# Side-chain swaps in a nanobody against a thioredoxin domain-containing protein

The target was a thioredoxin domain-containing protein from *Batrachochytrium dendrobatidis*, possibly a single domain of it.

Target sequence: MVTPGTTIEAGDDLDAILRQAHHIPVIVDFYADWCGPCRILGPVLEKLVSANGKCILVKVNIDEAQEVSSRYQIASLPTVAAFRDGVLVDSFLGSRDPTFIKEFIEKISK

Starting nanobody (the binder, numbered sequentially along its chain): QVQLQESGGGLVQPGGSLRLSCTASESISRFISIGWYRQISGKERELVARINNLMRSIDYSDSVKGRFTITRDNTKNTVYLQMNSLKRGDTAVYYCNALVVKGGDNEDIWGQGTQVTVSS

A model of the two together, with the target as the first chain:
Amino acid sequence: MVTPGTTIEAGDDLDAILRQAHHIPVIVDFYADWCGPCRILGPVLEKLVSANGKCILVKVNIDEAQEVSSRYQIASLPTVAAFRDGVLVDSFLGSRDPTFIKEFIEKISK
Amino acid sequence: QVQLQESGGGLVQPGGSLRLSCTASESISRFISIGWYRQISGKERELVARINNLMRSIDYSDSVKGRFTITRDNTKNTVYLQMNSLKRGDTAVYYCNALVVKGGDNEDIWGQGTQVTVSS
């Protein structure tokens, strides 16, 4: 059971999480430990998703989930993708300021 | 489910040009990616050109850069591959491919393929 406002670390099970998250928007943060901007973005995303309370954050470390990262064709970090009912609805690349991220989260949560 | 329909293959002389089309039964802007692979006889399928909606980028294999251009028309749910300066080594079956996430399942959707033959 996925709980809105929470953060989950995922790997090969990403698609199962997307399938199970009925009517809850899912934000996926593809990152790596060596990625400086990822280390800034991750905590901001987690805080703002928690404050919003209407979607879940799923974090995918591309070095630990190489099959999933290859299947989604990830070539740049950070990559943030939003899904609703298992369908891609929006995304952004690179770290962004908190105002942008807050507005992104609000848009997909409607 | 999603269907892909290719057209535009044929026989062409070296140095010539062809344009391939691939029309999808759904909006291509919602796919993870859409593009073209090819299978040269005796080899495995290889990427030719791909629009990656998630990465907001276009990928080309090194063997076609500068000669092939992928474009799209979202109003027609169609992607095109303009192939210029064709070489005998470009002879292959060209497949349209889409990577689609539906209900949390990733699916590779393939067209039936169209033959491109470069021969004098």

All structures and binding changes were computed, and none was measured in the laboratory.

## Glycine in place of Leu99, arginine in place of Lys102

In the binder's CDR3, Leu99 packed against target Gln73 and Lys102 grazed target Gly86. The verdict on these swaps was essentially unchanged predicted binding, and the starting design remained the parent sequence. Gly99 made no lasting contact, while Arg102 kept the positive charge and brushed target Gly86 and Val87. The leucine's packing appeared dispensable.

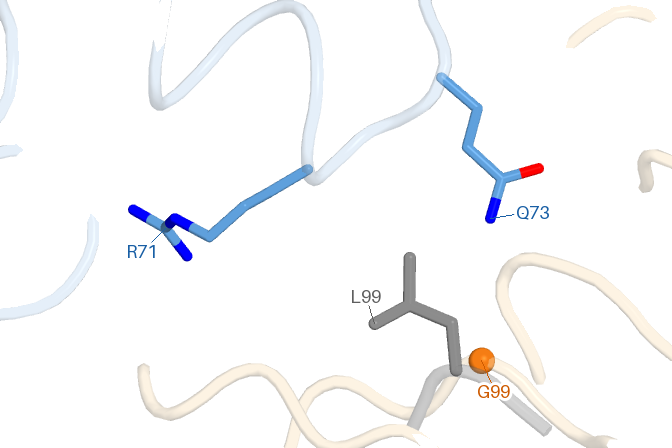
Glycine in place of Leu99 near target Arg71 and Gln73, with the old side chain gray, the new orange and target residues blue. Here and below, any dashes link polar atoms that lie close in one sampled model; the description keeps to bonds found in a majority of the models.

## Glutamine in place of Ile32, glutamate in place of Gly104

Binder Ile32 (CDR1) rested on target Tyr72 and Leu88, and Gly104 (CDR3) skimmed target Asp15, Leu18, Arg19 and Gly86. Predicted binding after the swaps was far worse than that of the parent sequence. The variant could not be placed reliably. Glutamine may have been too polar for its hydrophobic neighbors, or glutamate repelled by target Asp15.

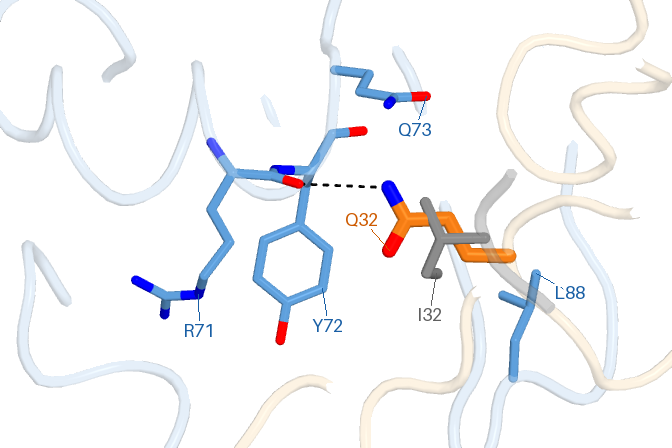
Glutamine in place of Ile32, with target Arg71, Tyr72, Gln73 and Leu88.

## Alanine in place of Leu54, glutamate in place of Lys102

Binder Leu54 (CDR2) lay against target Tyr72, Thr79 and Ala81, whereas Lys102 was peripheral. The pair amounted to a large predicted loss for binding, and the variant's position was uncertain. Alanine probably left a hydrophobic space unfilled, although the charge reversal could also have contributed.

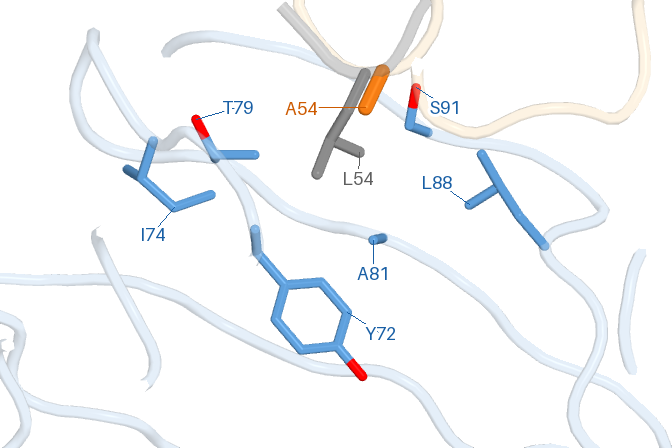
Alanine in place of Leu54, overlaid on the parent pose with target Tyr72, Thr79, Ala81 and Leu88.

## Histidine in place of Arg50, tyrosine in place of Asn106

Binder Arg50 (CDR2) leaned on target Gln73. Binder Asn106 (CDR3) touched target Arg71 and Tyr72, hydrogen-bonding to the latter. These swaps seemed to hurt predicted binding. No dependable pose emerged, but a bulky ring may have fitted poorly where the small amide had bonded.

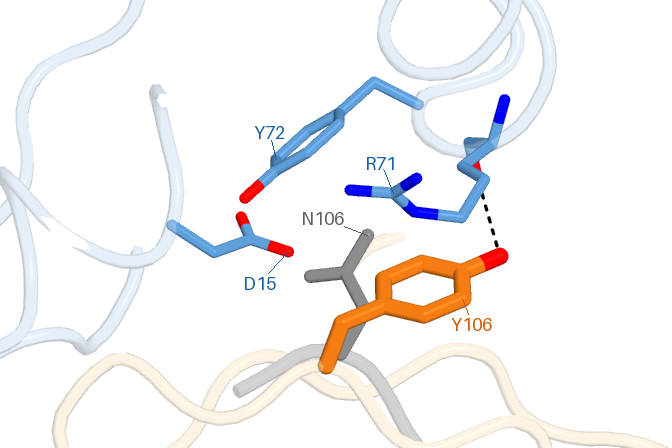
Tyrosine in place of Asn106, with target Asp15, Arg71 and Tyr72.

## Serine in place of Met55, glutamine in place of Gly103

Binder Met55 (CDR2) covered target Ile74, Ala75, Ser76 and Thr79, and Gly103 (CDR3) lightly touched target Arg19, Asp85 and Gly86. The computed call on this variant was weaker binding. Its pose was unresolved, but serine was plausibly too short to span the surface that methionine had covered.

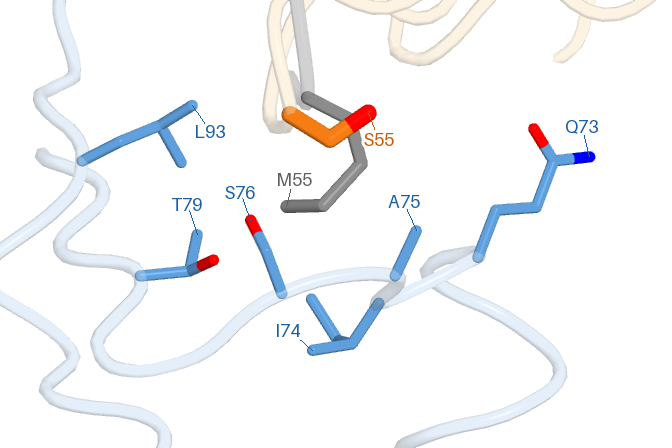
Serine in place of Met55, with target Ile74, Ala75, Ser76 and Thr79.

## Glutamate in place of Met55, glutamine in place of Asn106

Binder Met55 lay along target Ile74 to Ser76, and Asn106 bonded to target Tyr72. Swapping in glutamate and glutamine left a weaker predicted binder. Glu55 hydrogen-bonded to the backbone of target Ala75 and Ser76, and Gln106 bonded to target Arg71 instead of Tyr72. Binder Leu54 shifted from target Thr79 and Ala81 to Leu88. The new bonds may not have repaid the cost of partly burying a charge.

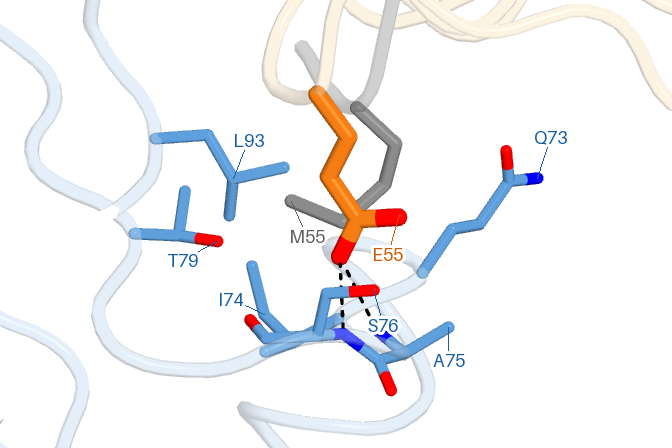
Glutamate in place of Met55, with target Ile74, Ala75, Ser76 and Thr79.

## Serine in place of Met55, aspartate in place of Gly104

Binder Met55 packed on the target's Ile74 loop, and Gly104 sat near target Asp15 and Arg19. The verdict was reduced predicted binding, with no trustworthy pose. A second loss involving serine suggested that position 55 needed length, though an acid near target Asp15 may also have been unfavorable.

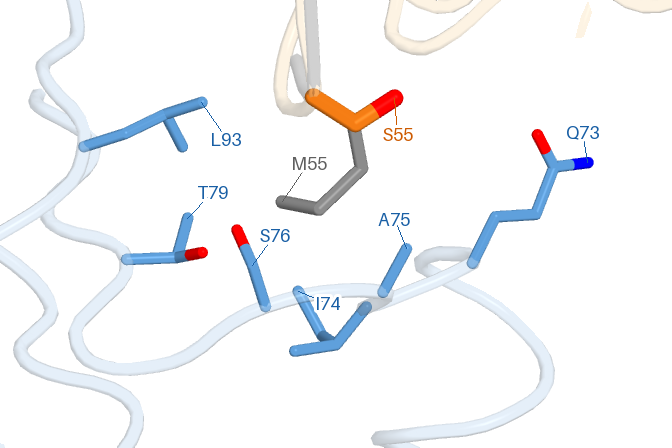
Serine in place of Met55, beside target Gln73 to Ser76, Thr79 and Leu93.

## Asparagine in place of Leu54, lysine in place of Asn106

Binder Leu54 contacted target Tyr72, Thr79 and Ala81, and Asn106 adjoined target Arg71 and Tyr72. Computed binding fell far below that of the parent sequence, and the variant lacked a credible placement. Asparagine resembles leucine in size, so polarity may have been the problem. Lysine could also have been repelled by target Arg71.

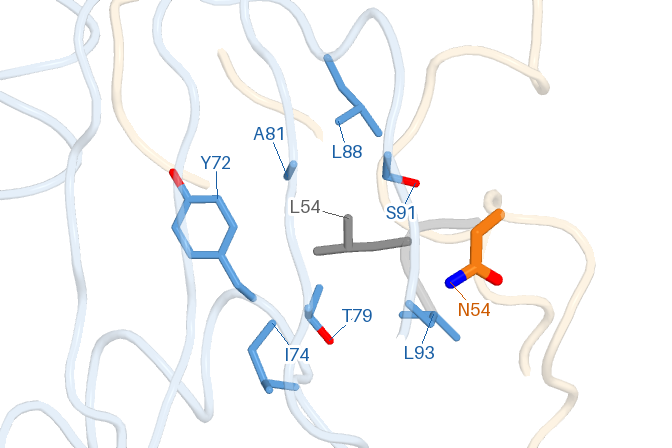
Asparagine in place of Leu54, overlaid on the parent pose with target Tyr72, Thr79, Ala81 and Leu88.

## Glycine in place of Leu99, alanine in place of Gly104

Binder Leu99 touched target Gln73, and Gly104 skimmed target Asp15, Leu18, Arg19 and Gly86. Together the swaps were a large predicted gain for binding, and this variant became the parent sequence.

Gly99 had no stable contact and Ala104 only grazed target Arg19, but neighboring binder residues rearranged. Val101 now packed on target Asp15, Leu18, Phe83 and Gly86, and the Lys102 backbone bonded to target Asp15 and Arg19. Binder Arg30 (CDR1) gained a backbone bond to target Leu88, while Arg50 gained a bond to target Gln73 and Ser33 lost one. Since Gly99 had earlier appeared in a neutral variant, alanine may have helped by restricting the loop's flexibility, although it was never tested alone.

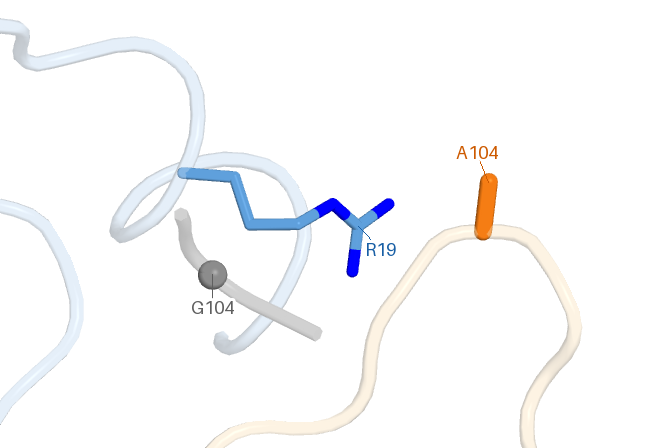
Alanine in place of Gly104 near target Arg19, with the old binder overlaid on the new pose.

## Arginine in place of Asn53, serine in place of Val101

Binder Asn53 (CDR2) brushed target Leu88 and Ser91, and Val101 sat against target Leu18 and Phe83. The swaps appeared to hurt predicted binding severely, leaving the pose undetermined. Serine probably could not replace valine's hydrophobic packing, and arginine may have added crowding.

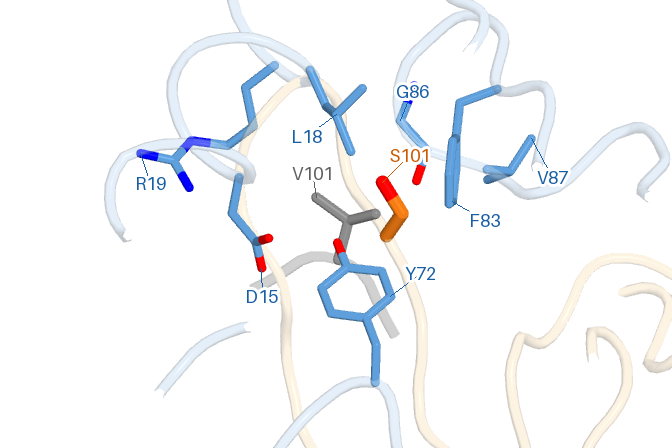
Serine in place of Val101, overlaid on the parent pose with target Asp15, Leu18, Phe83 and Gly86.

## Glutamine in place of Asp59, threonine in place of Lys102

Binder Asp59 (CDR2) scarcely reached target Gln73. Besides its backbone bonds, binder Lys102 packed on target Arg71 despite their like charges. The computed call was much weaker binding. Gln59 made no persistent contact, and Thr102 merely skimmed target Asp85 and Gly86, without the bonds to Asp15 and Arg19. The short, branched threonine may have disfavored the parent's loop shape.

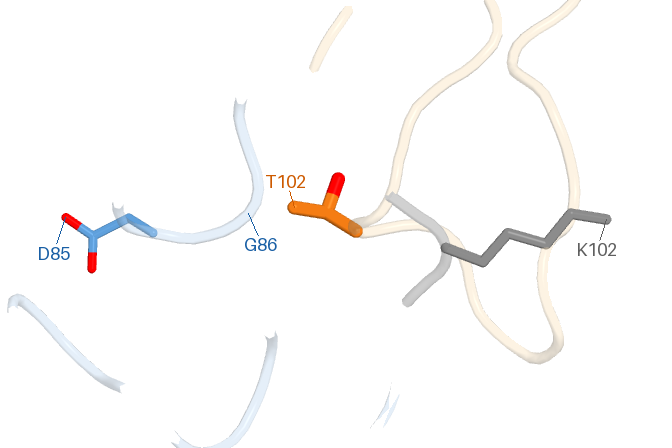
Threonine in place of Lys102 near target Asp85 and Gly86, with the old binder overlaid on the new pose.

## Threonine in place of Val101, glycine in place of Ala104

Binder Val101 packed on target Asp15, Leu18, Phe83 and Gly86, and Ala104 grazed target Arg19. Swapping in threonine and glycine gave a far weaker predicted binder. Thr101 moved onto target Tyr72 and bonded to the backbone of target Gly86, while Gly104 resumed its earlier light contacts. Binder Arg30 and Lys102 lost their backbone bonds, and binder Asp105 regained its starting salt bridge to target Arg19. Either the hydroxyl or the restored flexibility could have returned CDR3 toward its original arrangement.

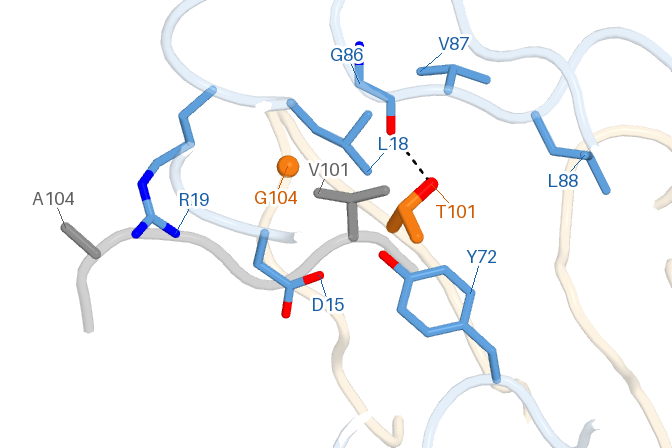
Threonine in place of Val101 and glycine in place of Ala104, with target Asp15, Leu18, Arg19, Tyr72 and Gly86.

## Alanine in place of Arg50, glutamine in place of Gly103

Binder Arg50 packed on and hydrogen-bonded to target Gln73, and Gly103 just reached target Arg19. The verdict was improved predicted binding, and both swaps entered the parent sequence. Ala50 had no lasting contact and Gln103 remained peripheral. Binder Ile32 gained packing on target Phe83, and binder Asn52 (CDR2) bonded to the backbone of target Tyr72. Removing the long arginine may have let its neighbors settle, or replacing glycine may have steadied CDR3.

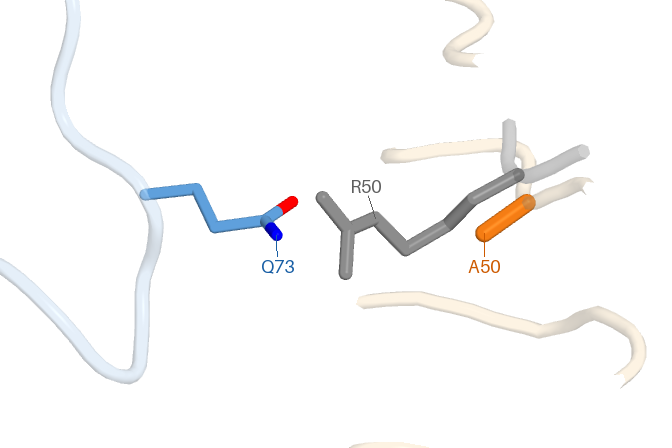
Alanine in place of Arg50, with target Gln73.

## Tyrosine in place of Arg30, leucine in place of Arg56

Binder Arg30 rested on target Val87. Binder Arg56 (CDR2) formed a salt bridge with target Asp90 and hydrogen bonds with Ser91. Predicted binding after the swaps was worse than that of the parent sequence. Tyr30 kept the packing and made a backbone bond to target Leu88, whereas Leu56 made no consistent contact. Losing arginine's polar network was the likelier cause.

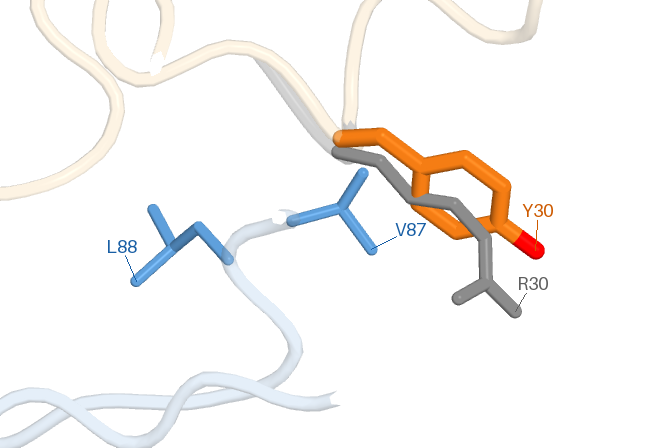
Tyrosine in place of Arg30, with target Val87 and Leu88.

## Tyrosine in place of Asn53, threonine in place of Val101

Binder Asn53 lay at the edge of target Leu88 and Ser91, and Val101 packed against target Leu18 and Phe83. The pair was a large predicted loss, with no reliable pose. Threonine nearly matches valine in shape, so this further decline pointed to a need for nonpolar character, though tyrosine's bulk could not be excluded.

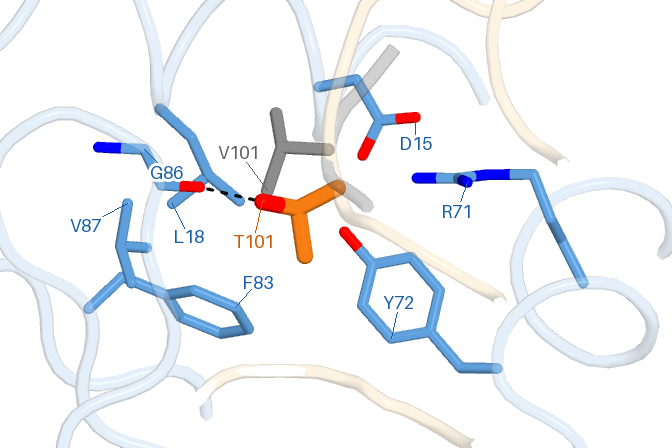
Threonine in place of Val101, with target Asp15, Leu18, Phe83 and Gly86.

## Phenylalanine in place of Met55, glycine in place of Gln103

Binder Met55 now contacted target Ile74, Ala75, Thr79 and Leu93, and Gln103 brushed target Arg19. These swaps seemed to hurt predicted binding greatly, and the variant's placement was doubtful. A rigid ring may not have followed the surface as methionine did, or glycine may have loosened CDR3.

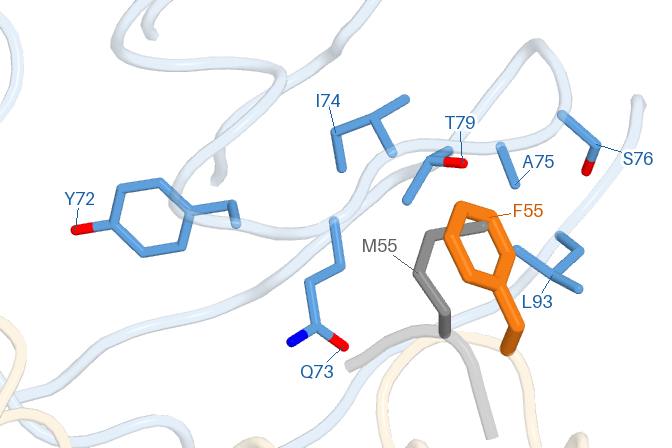
Phenylalanine in place of Met55, with target Ile74, Ala75, Thr79 and Leu93.

## Serine in place of Met55, tyrosine in place of Gln103

Binder Met55 reached from target Ile74 to Leu93, while Gln103 hardly touched target Arg19. The computed call was far weaker binding. Tyr103 packed on target Arg19, but Ser55 only skimmed target Gln73, Ala75 and Leu93. Binder Leu54 lost its backbone bond to target Ser91, and binder Arg56 its salt bridge, suggesting that a long residue at 55 helped seat CDR2.

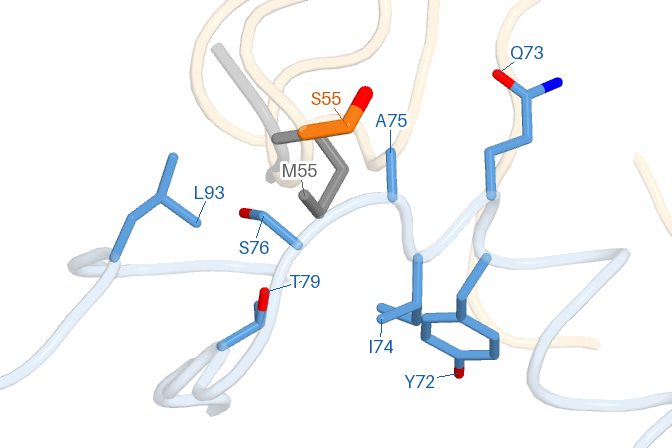
Serine in place of Met55, with target Gln73, Ile74, Ala75, Thr79 and Leu93.

## Tyrosine in place of Lys102, proline in place of Ala104

Binder Lys102 packed on target Asp15 and Arg71 and made backbone bonds to Asp15 and Arg19, while binder Ala104 grazed target Arg19. Swapping in tyrosine and proline left a much weaker predicted binder. Tyr102 lay on target Gly86 without those bonds, and Pro104 made no stable contact. Binder Val101 gained contacts with target Arg19 and Tyr72. Either the ring or proline's constrained backbone may have reshaped the loop.

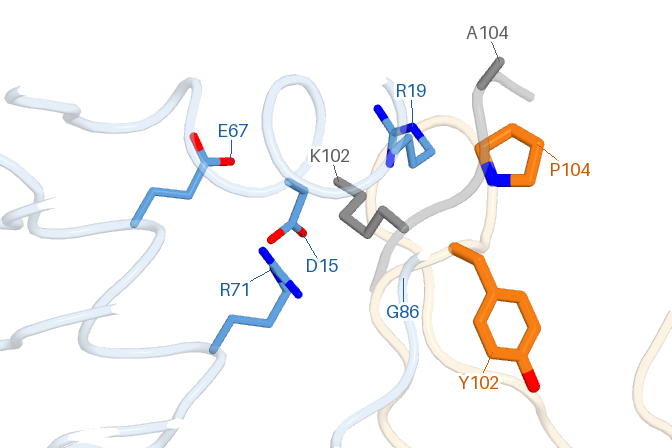
Tyrosine in place of Lys102 and proline in place of Ala104, with target Asp15, Arg19, Arg71 and Gly86.

## Glutamine in place of Met55, arginine in place of Lys102

Binder Met55 packed on target Ile74, Ala75, Thr79 and Leu93, and Lys102 bonded to target Asp15 and Arg19. The verdict was about the same predicted binding, and the parent sequence was retained. Gln55 still packed on target Ile74 and Ala75, and hydrogen-bonded to Thr79 and the backbone of Ala75 and Ser76. Arg102 preserved both backbone bonds. Each replacement was long, flexible and unchanged in charge, which probably explained the tolerance.

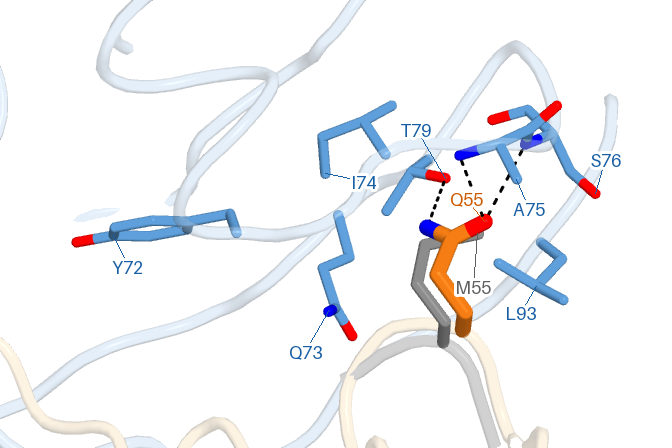
Glutamine in place of Met55, with target Ile74, Ala75, Ser76 and Thr79.

## The resulting design and the target's preferences

The best design carried alanine in place of Arg50, glycine in place of Leu99, glutamine in place of Gly103 and alanine in place of Gly104. Its predicted binding was far better than that of the starting nanobody, and its interface was modelled with moderate confidence.

Final sequence: QVQLQESGGGLVQPGGSLRLSCTASESISRFISIGWYRQISGKERELVAAINNLMRSIDYSDSVKGRFTITRDNTKNTVYLQMNSLKRGDTAVYYCNAGVVKQADNEDIWGQGTQVTVSS

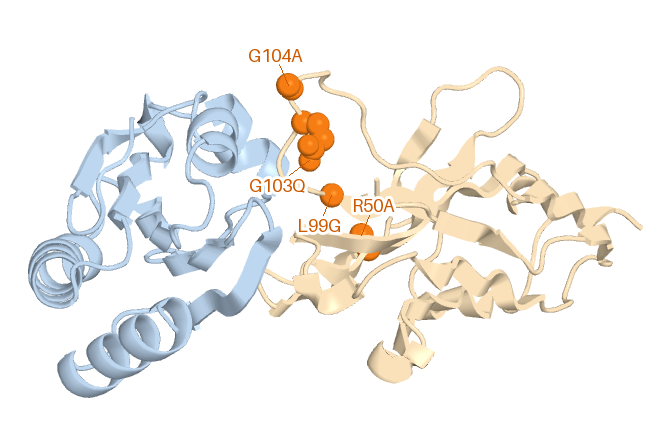
The final complex, with the target pale blue, the binder pale orange and side chains differing from the start as orange spheres.

Because all swaps came in pairs, single-position preferences remained inferences. The predictions favored aliphatic side chains at binder positions 32, 54 and 101, against the target surface formed by Leu18, Tyr72, Ala81, Phe83 and Leu88. They favored a long, flexible, neutral residue at 55 (methionine or glutamine) and arginine at 56, facing target Asp90 and Ser91. Lysine or arginine suited position 102, whose backbone bonded to target Asp15 and Arg19. Small residues at 50 and 99, with Gln103 and Ala104, accompanied the gains despite making little contact themselves.

The predictions argued against polar residues at 32, 54 and 101, shortening Leu54, and serine, glutamate or phenylalanine at 55. They also disfavored losing Arg56, acidic, short or aromatic residues at 102, and acids or proline at 104.